A phenylalanine on a β-strand, in the company of a glutamate, a tyrosine and several lysines, marked the binding site on the target, a DUF695 domain-containing protein from Pseudomonadota. The binder was a nanobody. All structures and binding effects described here were computed, not measured.

Target sequence: MIIQKQRTWLTANTEHEGFPIYFRRPDVRVAEFESLRPKYPVLLAVKHQLSQVKDNGLPEADYNDTLAPLDAALTDSFRDETDGLVALVETFAGKRTYYVYLASTFDTDNFMSGIAARFPQESLAWKRHDDPAWRLFNGYATDFGFA

Starting nanobody, numbered sequentially rather than by an antibody scheme: QVQLVESGGGLVQAGGSLRLSCAASGRALGNYIIGWFRQAPGKEREIVGAIEWLLGGTYYADSVRGRVTISRDYAQNTVYLQMNSLKPEDTAVYYCAAKHDLYDGPVSEPSRYRYWGQGTQVTVSS

Predicted starting complex, target first:
């Protein structure tokens, strides 16, 4: 078995169009990007519509604390990078969006149906995209200066 | 920076169909709303419809409901506006525009859109 990979998670916050935007991402060096990209050509975008938000679009603190099990179910499933990598998590404007890059053989609908069944009170939507060049991640990296 | 370029406009007879394209360049679109707007001579710019880039959710103005379809091709970074059953009152310059998916504000409000194409003319003859 491949040795389990454990990455530092980086956080950043800034403003976009007058509203706060928060990012979490694993620390992926530029050189690593070239080795990961061919393995994970599929993008799964998971949008969590937050139900309890402040006026600025960020989740209410107590509600956000209750989301830890859902967050873990989405992020911990790919911690060992066997099937993929959660490349970016964005919290902005009443939504938390998970951008997961996956092996082409991964059954995204089966995975997300299981997540949705575990958290029926949370509004989740998802879509699978072919993104072998990691164009979505690269766009965010350029816009927000990820090194 | 997102650059948007519309194409596919032209002259078409009433009852006909036309497909407009909006190509985005520079980078892949993220959590963006792409809107189609139109402006007839002497009138204010109005929404035709919009699409969530990543998830594909769509919105259509009542004036075109049932006659237009917005779709996108993720790989080509392109949004399409398919217009059917065209009427002379559909004559306008059509624009695509992009905004980040913000917490509030209607998708129909042009002032919320940061990036705009230069427009493409659609003329519907009777």
């Amino acid at each position: 078995m491949i040795i389990q990979k454990q990455r530092t998670w980086l956080t950043a916050n800034t403003e976009h169009e007058g509203f706060p935007i928060y990012f979490r991402r694993p620390d992926v060096r530029v050189a690593e990007f070239e080795s990961l990209r061919p393995k994970y050509p599929v993008l799964l975008a998971v949008k969590h519509q937050l139900s309890q938000v402040k006026d600025n679009g960020l989740p209410e603190a107590d509600y956000n604390d209750t989301l830890a099990p859902l967050d873990a179910a989405l992020t911990d499933s790919f911690r060992d990078e066997t099937d993929g990598l959660v490349a970016l998590v964005e919290t902005f404007a009443g939504k938390r969006t998970y951008y997961v890059y996956l092996a082409s053989t991964f059954d995204t609908d089966n995975f997300m149906s299981g997540i949705a069944a575990r958290f029926p009170q949370e509004s989740l939507a998802w879509k699978r995209h072919d993104d072998p060049a990691w164009r979505l991640f690269n766009g965010y990296a350029t816009d927000f200066g990820f090194a | 920076q997102v650059q948007l370029v519309e194409s596919g406009g032209g002259l078409v007879q009433a009852g006909g169909s036309l497909r407009l394209s909006c190509a985005a360049s520079g980078r892949a679109l993220g959590n963006y709303i792409i809107g189609w707007f139109r402006q007839a001579p002497g009138k204010e710019r109005e929404i035709v419809g919009a699409i969530e880039w990543l998830l594909g959710g769509t919105y259509y103005a009542d004036s075109v409901r049932g006659r237009v379809t917005i779709s996108r091709d993720y790989a080509q970074n392109t949004v399409y506006l398919q217009m059917n059953s065209l009427k002379p009152e559909d004559t306008a310059v059509y624009y695509c525009a992009a905004k980040h998916d913000l917490y509030d504000g209607p998708v129909s409000e042009p002032s919320r859109y940061r990036y705009w194409g230069q427009g493409t003319q659609v003329t519907v003859s009777s």

In the starting model, the binder's CDR1 met a target helix at Asp143, CDR2 lay against the strands carrying Lys47 and Tyr99, and CDR3 reached His16, Lys95 and the phenylalanine, Phe92. Each round mutated the template, meaning the best nanobody so far.

Round 1 combined Tyr103 to Asp with Asp104 to Glu, and the variant underperformed in silico. Neither CDR3 residue had held a steady contact with the target. The more acidic loop could not be placed reliably, so contacts did not explain the decline.

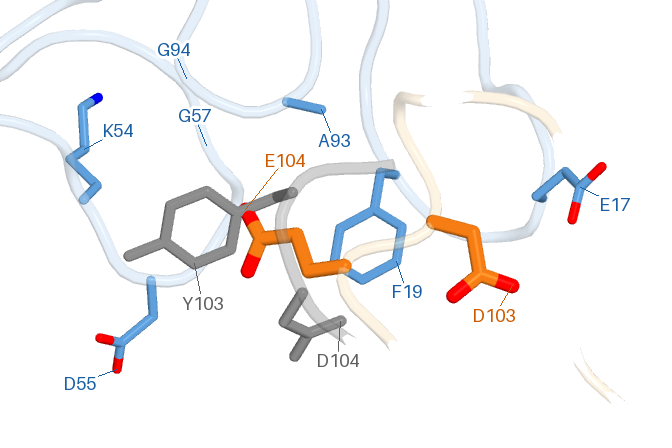
Tyr103 to Asp and Asp104 to Glu, overlaid on the template pose near target Phe19 and Asp55, with old side chains gray, new ones orange and target residues blue. The close-ups each come from a single predicted structure, whose polar contacts are dashed; some don't hold up in repeat predictions, and the text doesn't count them.

In round 2, Arg27 to Leu with Tyr103 to Trp was expected to reduce affinity. Leucine could not keep the salt bridge from Arg27 in CDR1 to target Asp143, and tryptophan added bulk to CDR3. Without a dependable model, neither could be singled out.

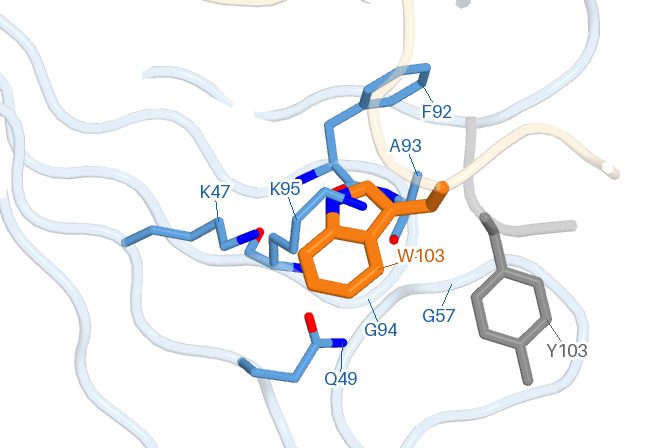
Tyr103 to Trp, overlaid on the template pose near target Phe92 and Ala93.

Ala28 to Lys and Tyr103 to Asp, in round 3, were expected to give a weaker binder. Ala28 in CDR1 had only grazed target Leu136. The variant's placement was uncertain, and the starting design remained the template.

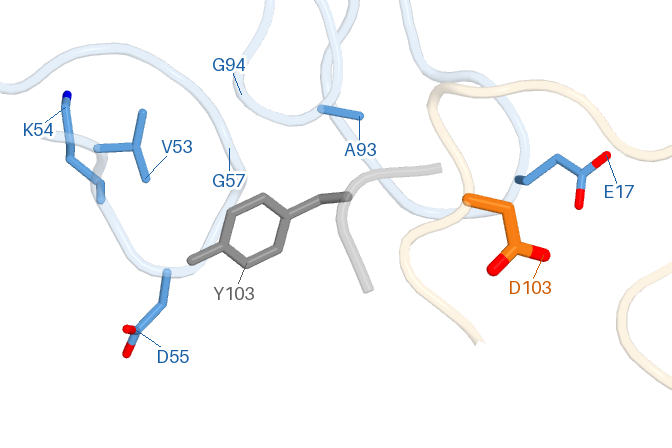
Tyr103 to Asp, overlaid on the template pose near target Asp55 and Gly57.

Round 4 introduced Arg27 to Glu and His100 to Arg, which together outperformed the template in silico. In CDR3, Arg100 kept the histidine's packing against target His16 and Phe92 and added a salt bridge to Glu90. Glu27 still touched target Asp143, but like charges now replaced a salt bridge. The long, cationic arginine was therefore the likelier source of the gain, although it was not tested alone. Both mutations were carried forward.

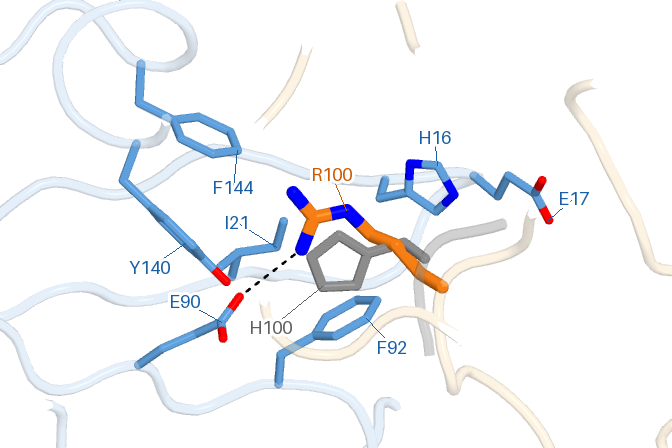
His100 to Arg, with target His16, Glu90 and Phe92.

Round 5, Arg100 to Gly with Tyr103 to Ala, was expected to reduce affinity sharply. No reliable complex emerged. The truncations removed both the arginine that paired with target Glu90 and the ring that now rested on target Phe19, probably leaving CDR3 with too little grip.

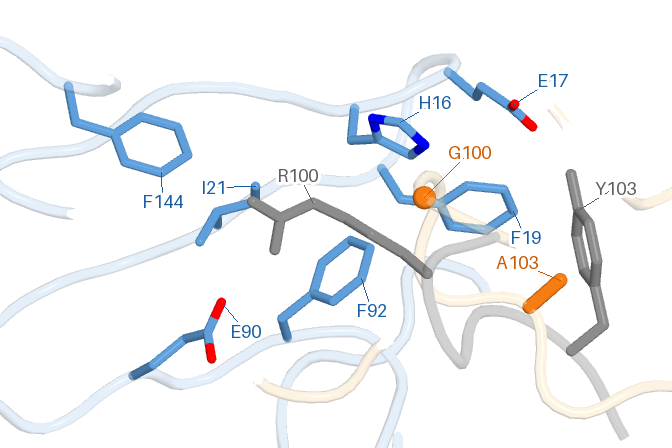
Arg100 to Gly and Tyr103 to Ala, overlaid on the template pose near target Phe19 and Glu90.

With Leu54 to Trp and Asp101 to Met, the round 6 variant underperformed by a wide margin in silico. Leu54 in CDR2 had nestled against target Ala45 and Tyr99, with a backbone hydrogen bond to His129. Asp101 in CDR3 had formed a salt bridge with target Lys47 and a backbone hydrogen bond with Lys95. The new pose was unresolved, but crowding and lost charge were both plausible causes.

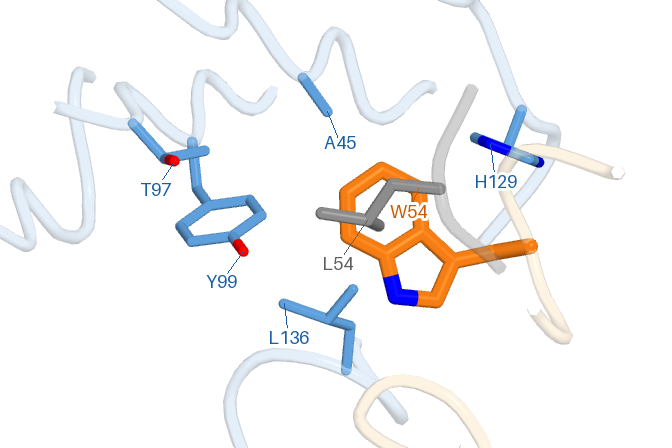
Leu54 to Trp, with target Ala45, Tyr99 and His129.

Round 7 changed Leu55 to Asp and Leu102 to Asp, giving what was expected to be a much weaker binder. Leu55 in CDR2 had lain against target Lys47 and Trp126, and Leu102 in CDR3 against target Glu17, Phe19 and Phe92. Short, charged side chains presumably suited this packing poorly, though the variant could not be positioned with confidence.

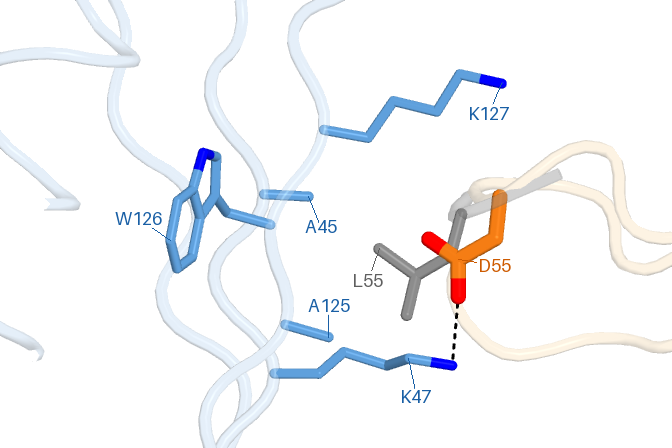
Leu55 to Asp, with target Lys47 and Trp126.

In round 8, Asp101 to Met and Tyr103 to Phe were expected to reduce affinity greatly. The complex was poorly defined. Phenylalanine preserved the ring that had met target Phe19, so suspicion fell mainly on the loss of the binder's carboxylate near target Lys47 and Lys95.

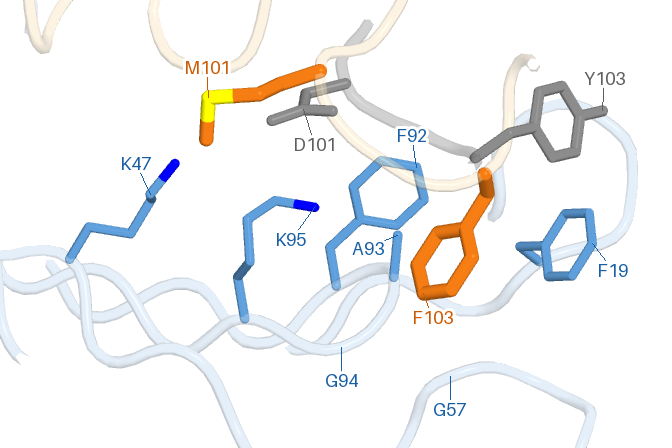
Asp101 to Met and Tyr103 to Phe, overlaid on the template pose near target Phe19, Lys47 and Lys95.

Glu52 to Asn, the sole mutation of round 9, heavily underperformed in silico. This CDR2 glutamate had formed a salt bridge with target Lys47, which a shorter, neutral amide could not reproduce. No trustworthy pose was obtained, but the result suggested that this charge pair helped anchor the loop.

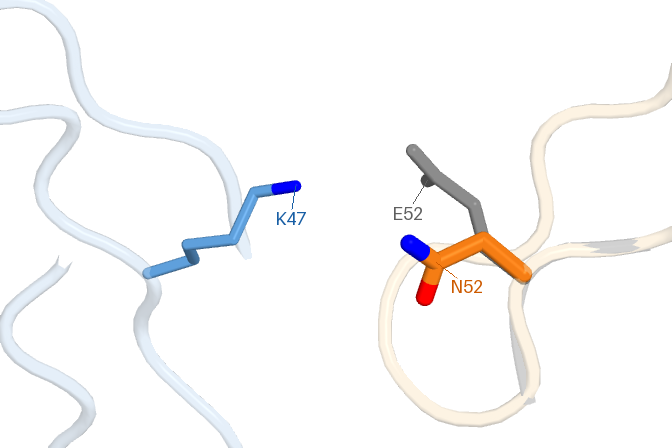
Glu52 to Asn, overlaid on the template pose near target Lys47.

The round 10 variant, Ala28 to Lys with Asn31 to Thr, was expected to be a far weaker binder. In the template's CDR1, Ala28 sat against target Gly139 and Tyr140 with a backbone hydrogen bond to Asp143, while Asn31 hydrogen-bonded to target Glu90 and Thr97. Lysine may have crowded the helix, or threonine may have fallen short of those polar partners; the model was too uncertain to tell.

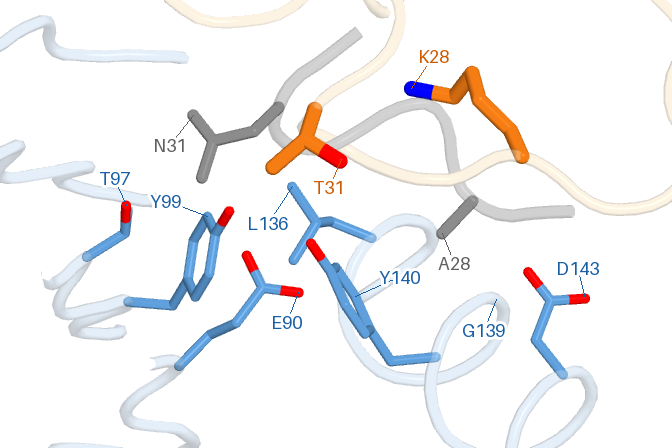
Ala28 to Lys and Asn31 to Thr, with target Glu90, Thr97 and Tyr140.

Round 11 paired Ala28 to Asn with Tyr103 to Val and roughly matched the template in silico. Asn28 reproduced the alanine's contacts, and Val103 kept target Phe19 while also touching Ala93. The largely preserved interface was consistent with this outcome, and neither mutation was retained.

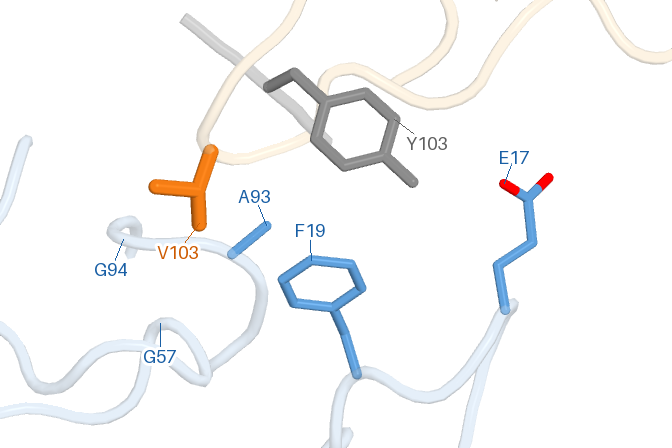
Tyr103 to Val, with target Phe19 and Ala93.

Leu54 to Phe and Leu102 to Phe followed in round 12 and were expected to reduce affinity substantially. The variant had no well-defined pose. Since both positions stayed hydrophobic, shape was the probable issue: rigid rings may not have fitted where the leucines had met target Ala45 and Tyr99, or Phe19 and Phe92.

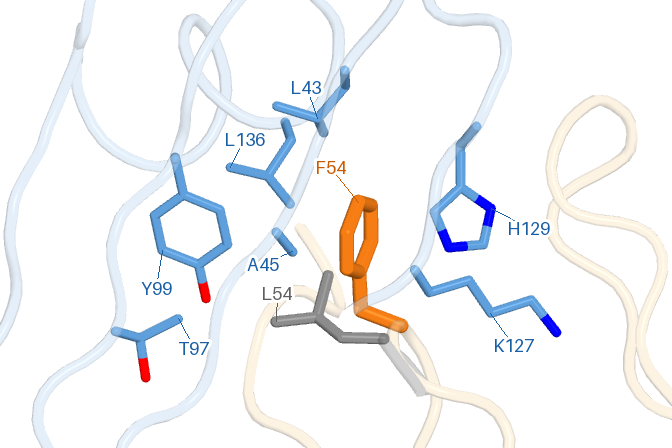
Leu54 to Phe, with target Ala45, Tyr99 and His129.

Round 13, Arg100 to Gln with Asp101 to Asn, underperformed severely in silico. The amides remained polar but could not form the salt bridges to target Glu90 and Lys47. This hinted that polarity was no substitute for charge, although the new contacts could not be established.

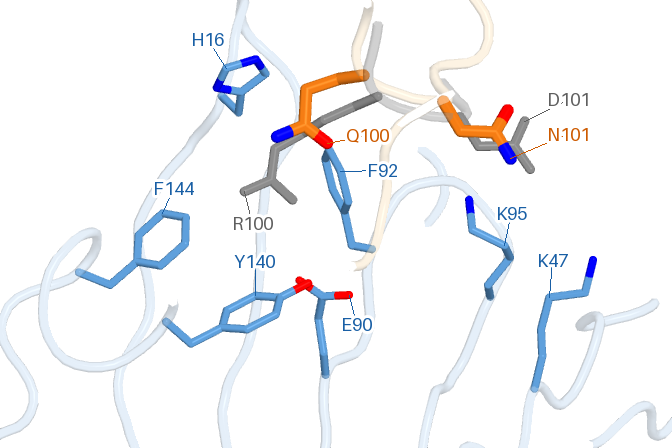
Arg100 to Gln and Asp101 to Asn, with target Lys47, Glu90 and Lys95.

In round 14, Gly30 to Arg and Asp101 to Gly were expected to yield a much weaker binder. Gly30 in CDR1 had lightly brushed target Tyr99, Leu136 and Tyr140, perhaps leaving no room for arginine. The binder's acid at position 101 was also gone, and no convincing complex was found.

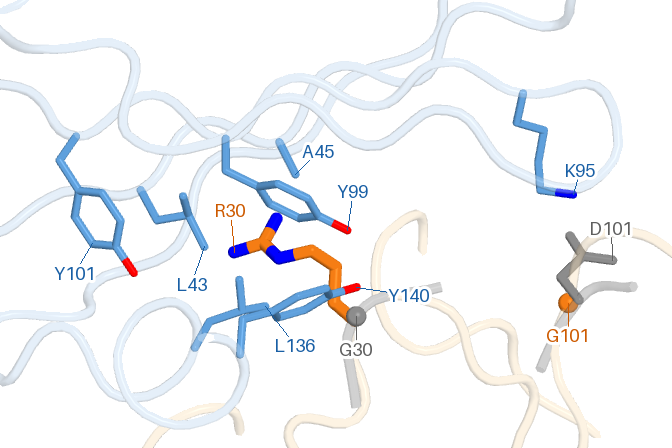
Gly30 to Arg and Asp101 to Gly, overlaid on the template pose near target Lys95, Tyr99 and Tyr140.

Round 15 brought Asn31 to Gln and Leu102 to Thr, a combination expected to enhance affinity. Longer by a methylene, Gln31 kept the hydrogen bonds to target Glu90 and Thr97, bonded to Tyr99 as well, and packed against Glu90. Thr102 retained target Phe19 but gave up Glu17 and Phe92, and binder Asp101 lost its salt bridge to target Lys47. The glutamine's reach plausibly outweighed these losses, though its effect was not isolated. Both mutations entered the template.

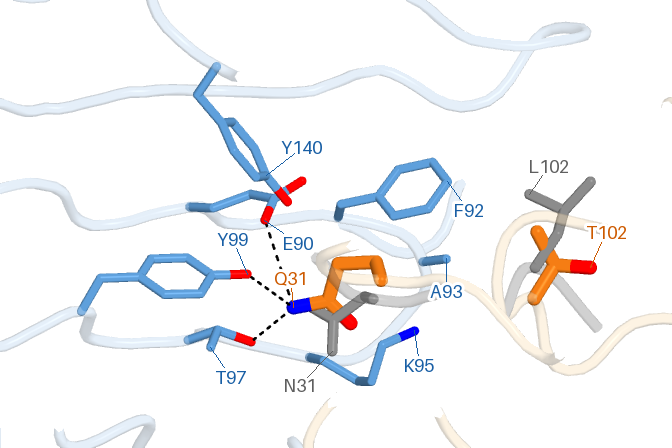
Asn31 to Gln and Leu102 to Thr, with target Glu90, Phe92, Thr97 and Tyr99.

Gln31 to Asn and Arg100 to His, in round 16, greatly underperformed in silico. Asn31 lost the hydrogen bond to target Tyr99 and the packing against Glu90. His100 still met target His16 and Phe92 but formed no salt bridge with Glu90, and binder Thr102 left target Phe19. Binder Asp101 regained target Lys47 and framework Tyr74 picked up target Leu136, apparently without compensating. The result supported a role for the network around target Glu90.

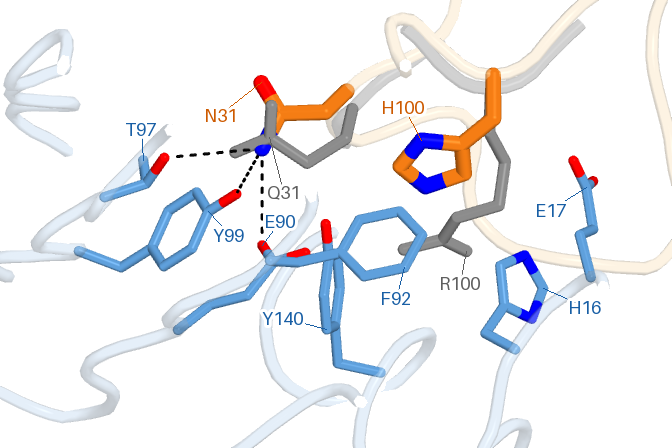
Gln31 to Asn and Arg100 to His, with target Glu90, Phe92 and Tyr99.

Round 17 changed only Tyr103 to Leu, and the variant was expected to be a stronger binder. The tyrosine had by then settled against target Gly57, Ala93 and Gly94, whereas leucine contacted target Phe19 and Ala93. A branched aliphatic chain may have fitted this patch better. Valine had reached the same partners without a gain in the different background of round 11, however, so contacts were only a partial explanation. The mutation was kept.

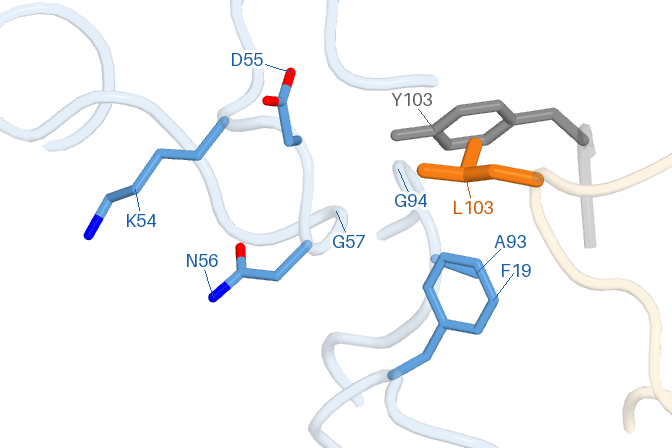
Tyr103 to Leu, with target Phe19, Gly57 and Ala93.

The round 17 design was the best overall, carrying Arg27 to Glu, Asn31 to Gln, His100 to Arg, Leu102 to Thr and Tyr103 to Leu. It far outperformed the starting nanobody in silico, and its interface was predicted with moderate confidence.

Final sequence: QVQLVESGGGLVQAGGSLRLSCAASGEALGQYIIGWFRQAPGKEREIVGAIEWLLGGTYYADSVRGRVTISRDYAQNTVYLQMNSLKPEDTAVYYCAAKRDTLDGPVSEPSRYRYWGQGTQVTVSS

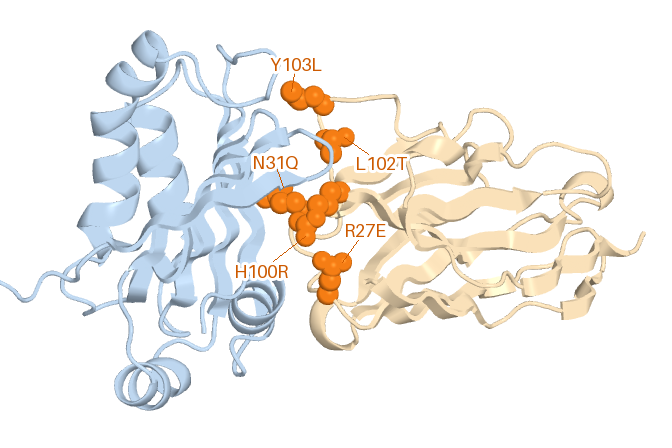
The final complex, with the target pale blue, the binder pale orange and side chains that differ from the start as orange spheres.

Taken together, the predictions favored long polar side chains near target Glu90 and Phe92: glutamine at binder position 31, hydrogen-bonding across the strands, and arginine at 100. The arginine packed against target His16 and Phe92, although its salt bridge to Glu90 was absent from the final model. They also favored acids at binder positions 52 and 101, facing target Lys47 and Lys95, and leucines at 54, 55 and 103. Small residues at binder positions 28 and 30 suited the target helix, while 27 tolerated glutamate and 102 tolerated threonine.

The clearest change to avoid was loss of the acid at binder position 52. On the evidence of paired mutations, the predictions also disfavored removing the charge at 100 or 101, aromatic rings at 54 or 102, aspartate at 55, 102 or 103, and long basic side chains at 28 or 30.